A leucine on a loop of heat-shock protein 15 lay in the middle of the site bound by a 66-residue helical minibinder in the starting model. The binder's first helix lay across this leucine and the neighbouring strands, while its second helix faced a pair of glutamates on a target helix. All structures and outcomes described here were predicted by computation, and none was tested in an experiment.

Target sequence: MNYKISTEPGARLRIDKWLWAARFFKTRSLATDAVEKGRVRIGGATVKPAKDVRVGDLVEIEIERIVWQIQVLGVCDVRGPASVAQTLYAETEEGRQKRQQENERRKTYREPAAELHGRPTKRDRRVIDKFSREG

Starting binder sequence: DDAIIEMLEYMLVGVYIMINMLRRMEDEIPDRNSEEYRMIERQIKMLRAMARRLERMLREERAANQ

Predicted structure:
């Protein structure tokens, strides 16, 4: 399959289709629904599903109470495999730090009696890996 | 100032593209203790520091234009 990924400054695609192509949501309907419910922001503002996203935009996406802040690196109007989808964006350094701080707060907030002495980071890593696959 | 913001955005896109490329190269190195793996990790660290600086510059430039 030949995937045409546009990384040029003028390249754009409606946000709901982009979210699906980038594999943040399994279906177009799920992506559209998330945008309509205000779970997606471009440049800090909620948007309509047909709003164009462009290369260089800052996008925030809430999935299962986790906010992912990403930089758009490219657009593609077809949904390829995960390796292709991952080239369309990168998590920002700010977003990465905020997510790591939130993850650490959750570990500290857990009750000691309910926590098994193990590696709760394995669960957190599984959520991240699952998010990448479900995108 | 719109031109400055656009330039910073393209620089940041370029930095993240390079980080993504290095991470894919890193995934293909089986020995995580190899010198090759450690060299790539150092390059990623340098690029991430650059990304943090560009992100700060963008925030400052966008705030100045408000």
């Amino acid at each position: 399959m030949n995937y045409k990924i546009s990384t040029e400054p003028g390249a754009r695609l409606r946000i709901d289709k982009w979210l699906w192509a980038a594999r943040f949501f399994k279906t177009r309907s799920l992506a559209t629904d998330a945008v309509e419910k205000g779970r997606v922001r471009i440049g800090g503002a909620t948007v309509k599903p047909a709003k164009d996203v462009r290369v260089g935009d800052l996008v925030e996406i809430e999935i299962e109470r986790i906010v992912w802040q990403i930089q758009v690196l490219g657009v593609c109007d077809v949904r390829g495999p995960a390796s292709v989808a991952q080239t369309l964006y990168a998590e920002t350094e700010e977003g990465r730090q905020k997510r790591q701080q939130e993850n650490e707060r959750r570990k500290t907030y857990r009750e000691p009696a309910a926590e098994l002495h193990g590696r709760p980071t394995k669960r957190d890593r599984r959520v991240i890996d699952k998010f990448s696959r479900e995108g | 100032d719109d031109a400055i913001i656009e330039m910073l955005e393209y620089m940041l896109v370029g930095v993240y593209i390079m980080i993504n490329m290095l991470r894919r190269m890193e995934d293909e190195i089986p020995d995580r203790n190899s010198e090759e793996y450690r060299m790539i990790e150092r390059q990623i660290k340098m690029l991430r520091a650059m990304a943090r600086r560009l992100e700060r510059m963008l925030r400052e430039e966008r705030a100045a234009n408000q």

Each variant was made by mutating the parent, meaning the best binder design up to that point.

## V13I

Binder V13, on helix 1, rested against target V55 and the central leucine, L73. Versus the parent, V13I was predicted to bind worse, and it was not kept.

The isoleucine still reached target L73 but touched G56 in place of V55, and the adjacent binder residue L12 lost its contact with target Q71. Isoleucine is only one carbon larger than valine, so the shift suggested a snug space in which extra bulk disturbed the neighbouring packing.

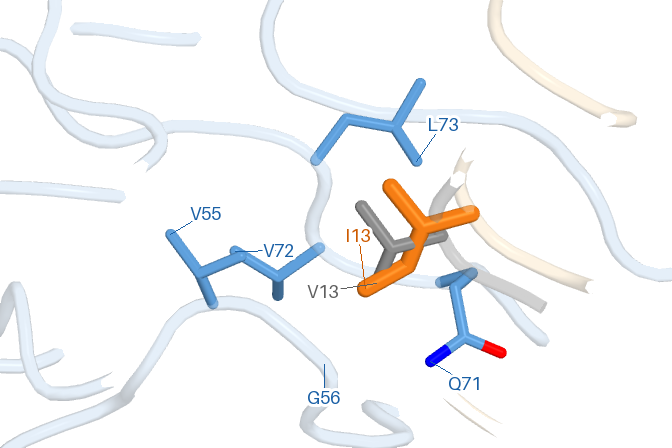
V13I, with the old side chain in gray, the new one in orange, and target V55, G56, Q71, V72 and L73 in blue. The close-ups each come from a single predicted structure, whose polar contacts are dashed; the text follows the consensus of the predictions, so the two can differ.

## Y16M and E55G

Binder Y16, on helix 1, lay against target Q71, L73, A90 and T92 and hydrogen-bonded to the backbone of E93. Binder E55, on helix 2, touched target E93 and hydrogen-bonded to the backbone of E93 and E94. By the prediction, the Y16M/E55G variant probably bound the target far worse, so the starting design remained the parent.

The variant could not be placed reliably on the target. Methionine lacks the tyrosine ring and hydroxyl, while glycine has no side chain to accept hydrogen bonds and tends to loosen helices. Either mutation, or both, could have been responsible.

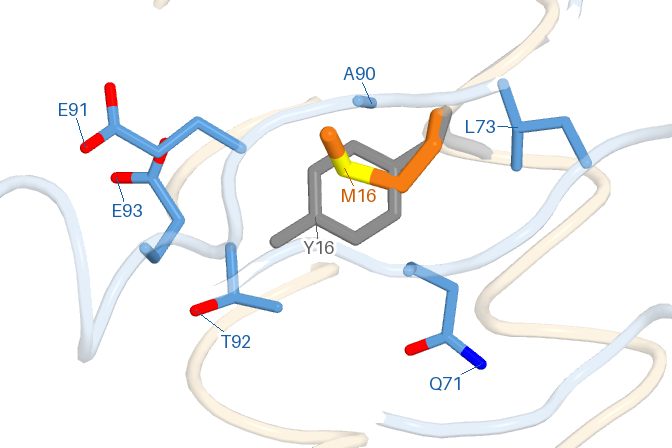
Y16M, with the variant laid onto the parent's pose beside target Q71, L73, A90, T92 and E93.

## Y16N and R23K

Here asparagine replaced binder Y16, whose contacts ran from target Q71 and L73 to E93. Lysine replaced binder R23, further along helix 1, which had no consistent contact with the target. Swapping in Y16N and R23K was expected to give a stronger binder, and this variant became the parent.

Binder N16 hydrogen-bonded to target Q71 and still touched L73 and A90. Target Q71 also gained hydrogen bonds to the backbone of binder E9 and V13, and packed against V13. Binder K23 reached the target's C-terminal end, bonding to the backbone of R133 and touching E134. The smaller residue at position 16 may have let helix 1 settle around target Q71, but neither mutation was tried alone, so the credit could not be divided.

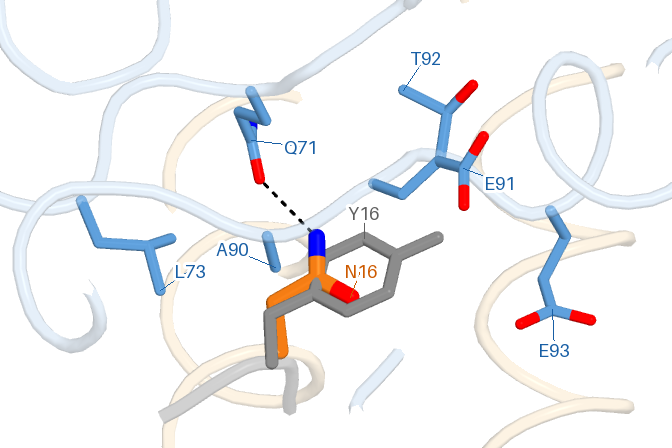
Y16N, shown with target Q71, L73, A90, T92 and E93.

## R24T

Binder R24, on helix 1, only grazed target S83 and T87. The R24T variant was predicted to bind the target about as well as the parent and was not carried forward.

The threonine made no lasting contact. The arginine's glancing contacts at the edge of the site had apparently contributed little.

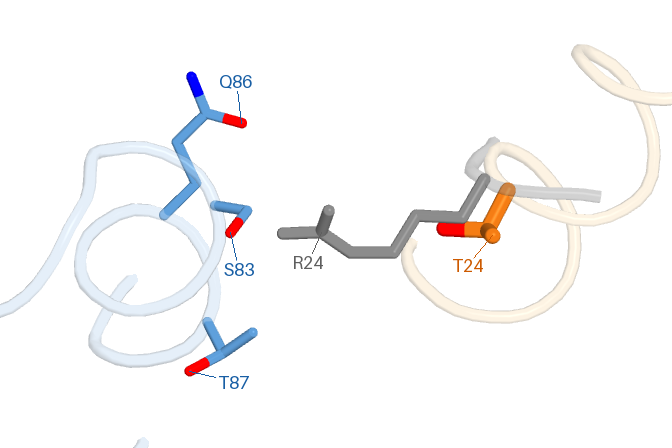
R24T, shown with target S83, Q86 and T87.

## E55N

In the parent, binder E55 sat against target T92 and E93 and hydrogen-bonded to the backbone of E93 and E94. Versus the parent, E55N was computed to bind far worse, and it was discarded.

No dependable bound arrangement emerged, but as a single mutation this one tied the loss to position 55. Backbone NH groups near the start of a helix are good partners for a carboxylate, which could explain why a glutamate suited a spot beside acidic target residues. Asparagine is shorter and uncharged, and probably could not reproduce that interaction.

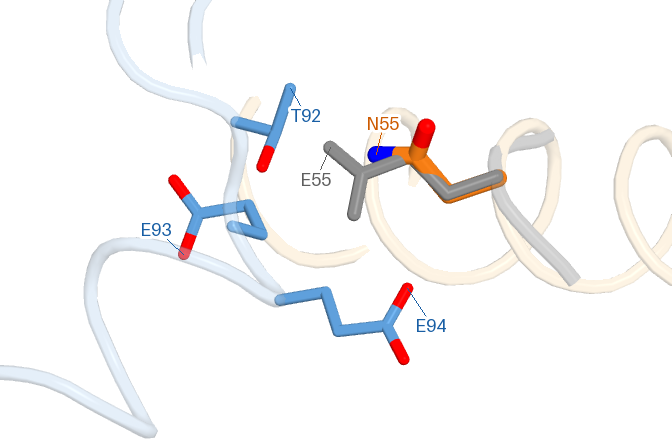
E55N, shown with target T92, E93 and E94.

## Y10N and R59H

Binder Y10, on helix 1, leaned on target P9, and binder R59, on helix 2, formed a salt bridge with target E94. As modelled, the Y10N/R59H variant probably bound the target far worse, and the parent stayed as it was.

Its position on the target was too uncertain to assign contacts. Aromatic rings pack well against proline, and asparagine offers much less surface for that. Histidine is shorter than arginine and mostly neutral, making it a poor partner for glutamate. Both losses were plausible, and this variant did not separate them.

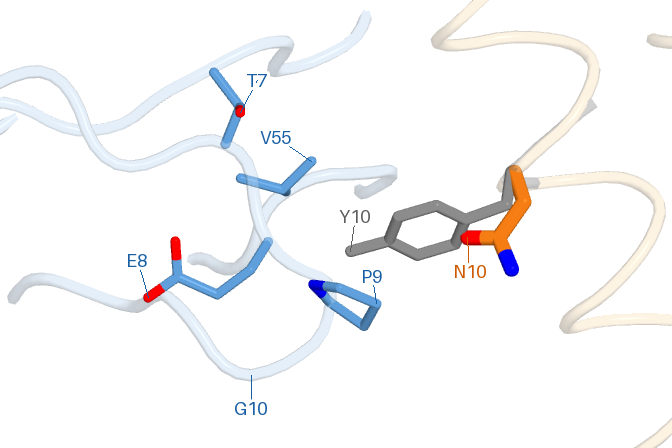
Y10N, with the variant laid onto the parent's pose beside target T7, E8, P9, G10 and V55.

## I17V and E55A

Binder I17, on helix 1, touched target L73, while binder E55 held the backbone of target E93 and E94. Swapping in I17V and E55A was predicted to leave a far weaker binder, so neither was kept.

Binder V17 still touched target L73, whereas A55 had no stable contact with the target. Together with E55N, this pointed to the missing carboxylate as the likelier cause, although a cost from the smaller valine could not be excluded.

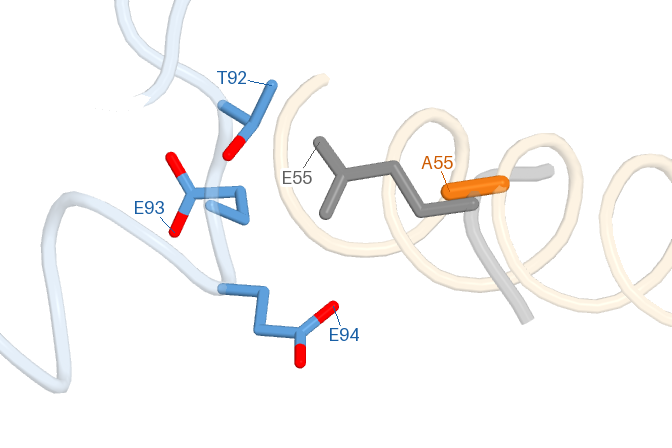
E55A, shown with target T92, E93 and E94.

## R24P

This mutation put proline in place of binder R24, which brushed target S83 and T87. The R24P variant was modelled as binding the target about as well as the parent, and R24 was retained.

The proline had no regular partner on the target. Proline lacks a backbone NH and often distorts a helix, so its tolerance here suggested that the interface depended little on this part of helix 1.

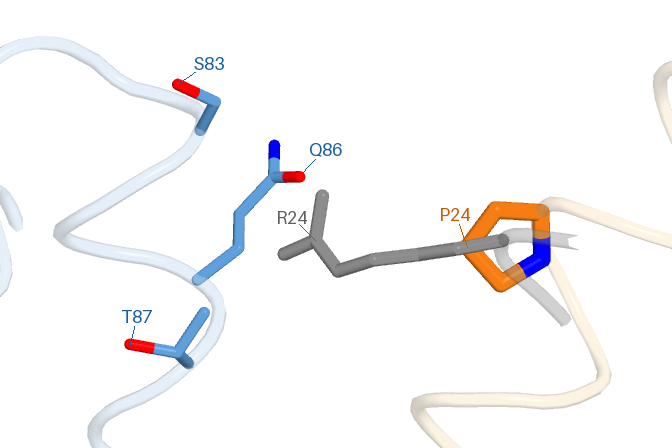
R24P, shown with target S83, Q86 and T87.

## N16M and R48H

Binder N16 hydrogen-bonded to target Q71 and touched L73 and A90. Binder R48, on helix 2, formed a salt bridge with target E93, lay against the similarly charged R96 and bonded to the backbone of G135. Versus the parent, N16M with R48H was predicted to bind far worse, and the pair was dropped.

The modelling did not settle on a trustworthy complex. Methionine cannot replace the amide's hydrogen bond, and histidine would probably give up the salt bridge. Both variants carrying M16 fared badly, but each also had a helix 2 mutation, so methionine alone could not be blamed.

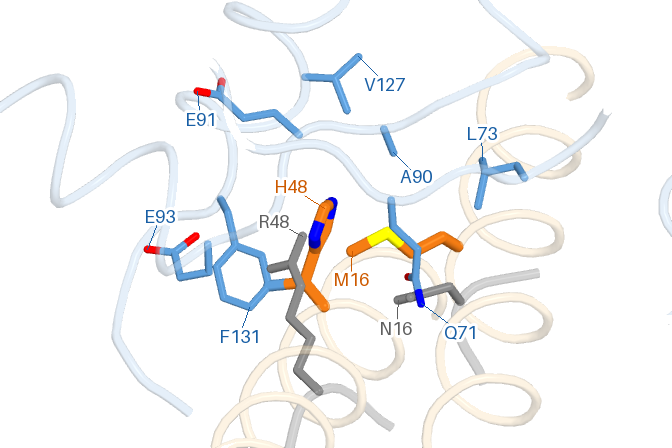
N16M and R48H, shown with target Q71, L73, A90, E91, E93, V127 and F131.

## E9K

Binder E9, on helix 1, hydrogen-bonded through its backbone to target Q71, and its side chain lay near target D57, which is also acidic. According to the prediction, the E9K variant probably bound the target better. It became the parent, carrying Y16N and R23K with it.

The lysine kept the backbone bond, packed against target G56 and formed a salt bridge with D57. The likely reason for the gain was that reversing the charge turned a repulsion into an attraction while leaving the backbone interaction intact.

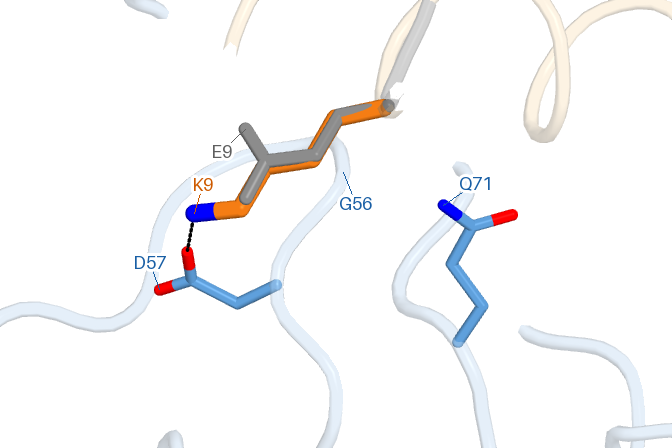
E9K, shown with target G56, D57 and Q71.

## I17M and R24M

Binder I17 rested on target L73, and binder R24 had no persistent target contact in this parent. Swapping in I17M and R24M was expected to leave an about equally good binder, and the parent was unchanged.

Binder M17 stayed on target L73 and also reached T7, while binder M24 found no partner. The added contact brought no evident benefit, perhaps because holding a flexible methionine in place offset the extra packing.

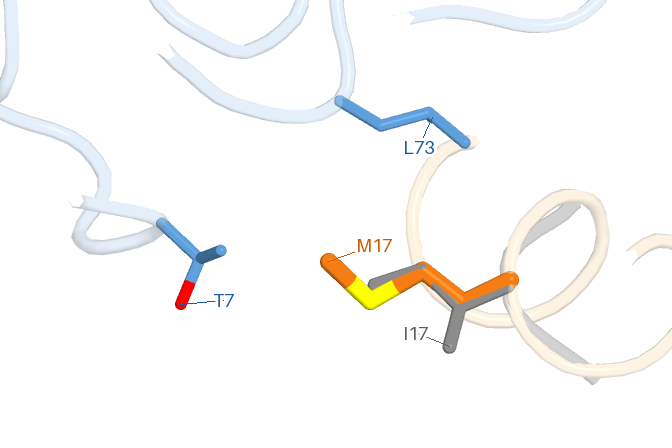
I17M, shown with target T7 and L73.

## V13D

Binder V13 now sat among target V55, Q71 and L73, with its backbone hydrogen-bonded to Q71. The V13D variant was computed to bind the target far worse and was rejected.

No reliable binding geometry was found. Aspartate would put a charge against the nonpolar side chains of target V55 and L73, where it would probably shed water without gaining a compensating partner.

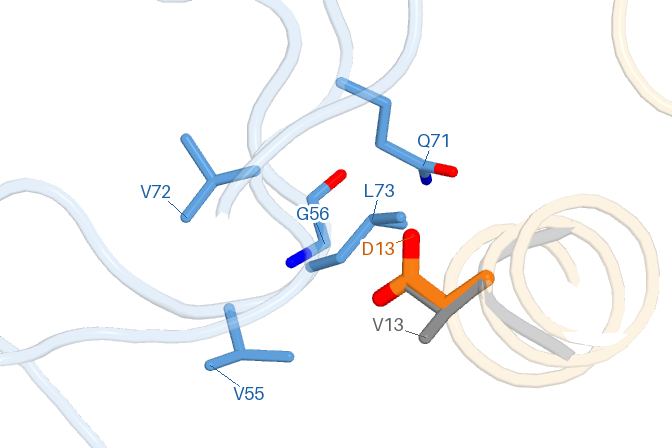
V13D, with the variant laid onto the parent's pose beside target V55, G56, Q71, V72 and L73.

## L12K and V13A

These mutations changed neighbours on helix 1: binder L12 touched target Q71, and binder V13 touched target V55, Q71 and L73. Versus the parent, L12K with V13A was predicted to bind far worse, and both were left behind.

The variant's placement was too doubtful to read contacts from. Alanine may have underfilled the space that valine occupied, and lysine put a charge where a nonpolar side chain had packed. The result fitted the sensitivity seen with V13I and V13D, though L12K could also have contributed.

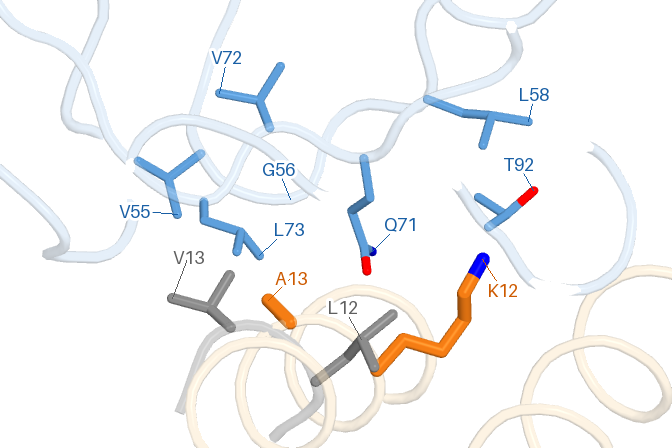
V13A and L12K, shown with target V55, G56, L58, Q71, L73 and T92.

## I17M

Binder I17, which lay against target L73, was mutated here on its own. In the model, the I17M variant probably bound the target about as well as the parent, and it was not adopted.

Methionine again touched both target T7 and L73. This made it unlikely that R24M had masked a benefit earlier, and it suggested that binder position 17 had room for a longer nonpolar side chain.

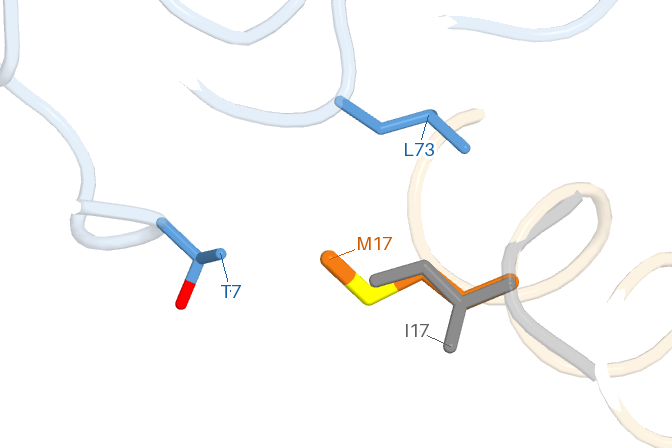
I17M, shown with target T7 and L73.

## E26Q

Binder E26, late in helix 1, had no sustained contact with the target. Swapping in E26Q was predicted to leave binding about the same, so the parent kept E26.

The glutamine made no contact either. Unlike the acid at binder position 9, this one had no close target charge to repel, which may be why removing it mattered little.

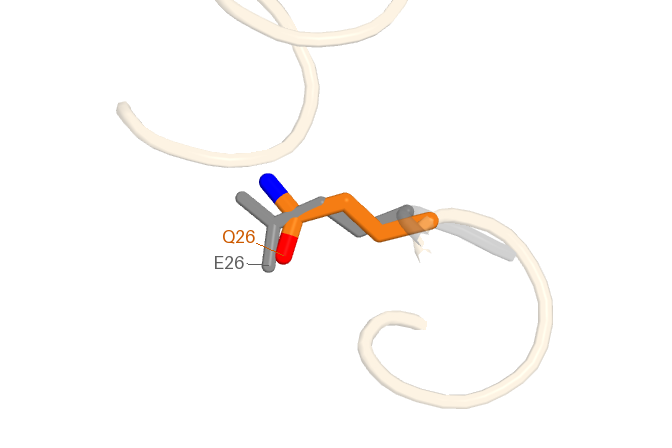
E26Q, with no target residue close enough to be drawn.

## D27R and Y37W

Neither binder D27, on helix 1, nor binder Y37, on helix 2, engaged the target. The D27R/Y37W variant was expected to bind the target about as well as the parent and was not taken further.

Both new side chains remained off the interface, which probably explained why a charge reversal and a larger ring had so little combined effect.

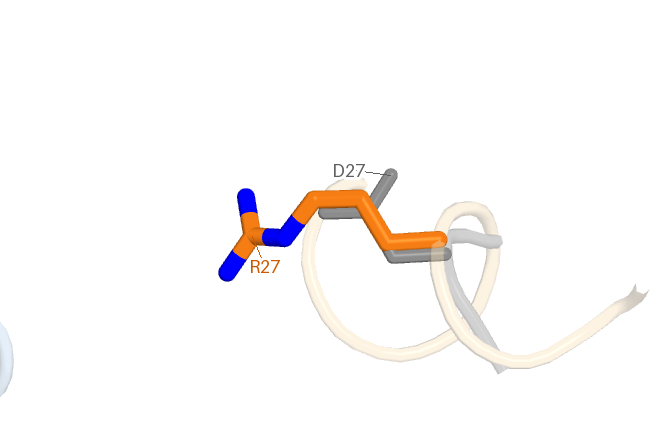
D27R, with no target residue near enough to be shown.

## M11A and L22G

Binder M11 and L22 were nonpolar helix 1 residues without regular target contacts. Versus the parent, M11A with L22G was computed to bind about equally well, and the parent was retained.

Neither smaller residue met the target. Such truncations can destabilize a small protein, particularly when glycine enters a helix, but no such cost showed in the predicted binding.

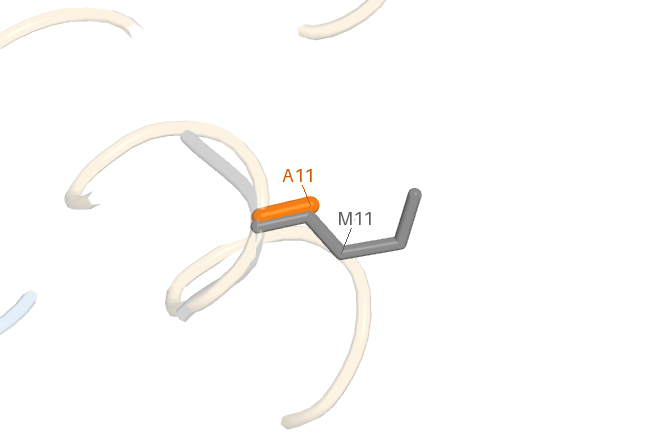
M11A, with no target residue close enough to be drawn.

## I17M and E35P

Binder I17 touched target L73, while binder E35, early in helix 2, had no target partner. The prediction was that the I17M/E35P variant probably bound the target about as well as the parent, and neither mutation was kept.

Binder M17 once more contacted target T7 and L73, and binder P35 stayed clear of the interface. Proline is often accommodated near the start of a helix, which may have applied here.

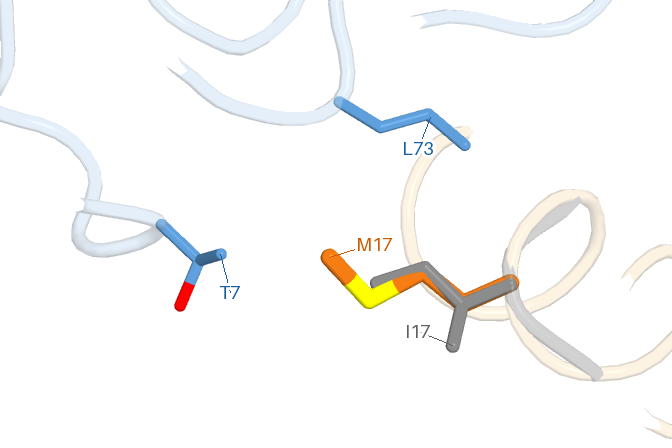
I17M, shown with target T7 and L73.

## The resulting design

The best design overall carried E9K, Y16N and R23K, and it was predicted to bind far better than the starting design.

Final binder sequence: DDAIIEMLKYMLVGVNIMINMLKRMEDEIPDRNSEEYRMIERQIKMLRAMARRLERMLREERAANQ

Its interface was modelled with confidence. The contacts that binder K23 had first made with the target's C-terminal end did not persist in this complex, leaving its contribution uncertain.

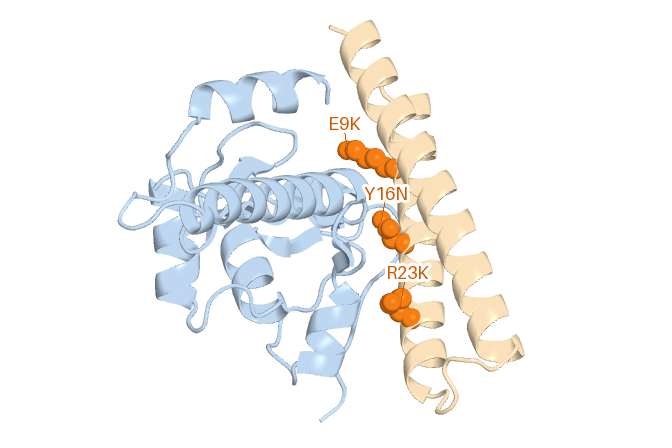
The whole final complex, with the target in pale blue, the binder in pale orange, and the side chains changed by E9K, Y16N and R23K as orange spheres.

## What the predictions favored

On helix 1, the predictions favored close nonpolar packing on target V55 and L73, with hydrogen bonds to target Q71. Valine suited binder position 13 best, and position 17 accepted isoleucine or methionine. Position 9 did better with lysine than glutamate opposite target D57. At position 16 the best design had a small amide bonded to target Q71, although that mutation arrived together with R23K. Binder Y10 covered target P9 and V55, and binder L12 touched target Q71, but neither was mutated alone. Binder N20, bonded to the backbone of target Y89, was never varied.

On helix 2, the predictions favored glutamate at position 55, bonded to the backbone of target E93 and E94. Around it, binder R48 and R52 paired with target E93, and binder R59 with target E94. Support for these arginines was less direct, since R48 and R59 were replaced only in double variants and R52 not at all.

The changes to avoid were extra bulk or a negative charge at binder position 13, an acid facing target D57, and loss of the glutamate at binder position 55. Alanine at position 13 and histidine in place of the interface arginines were also suspect. Mutations at binder positions 11, 22, 24, 26, 27, 35 and 37, at or beyond the edge of the interface, left predicted binding about the same.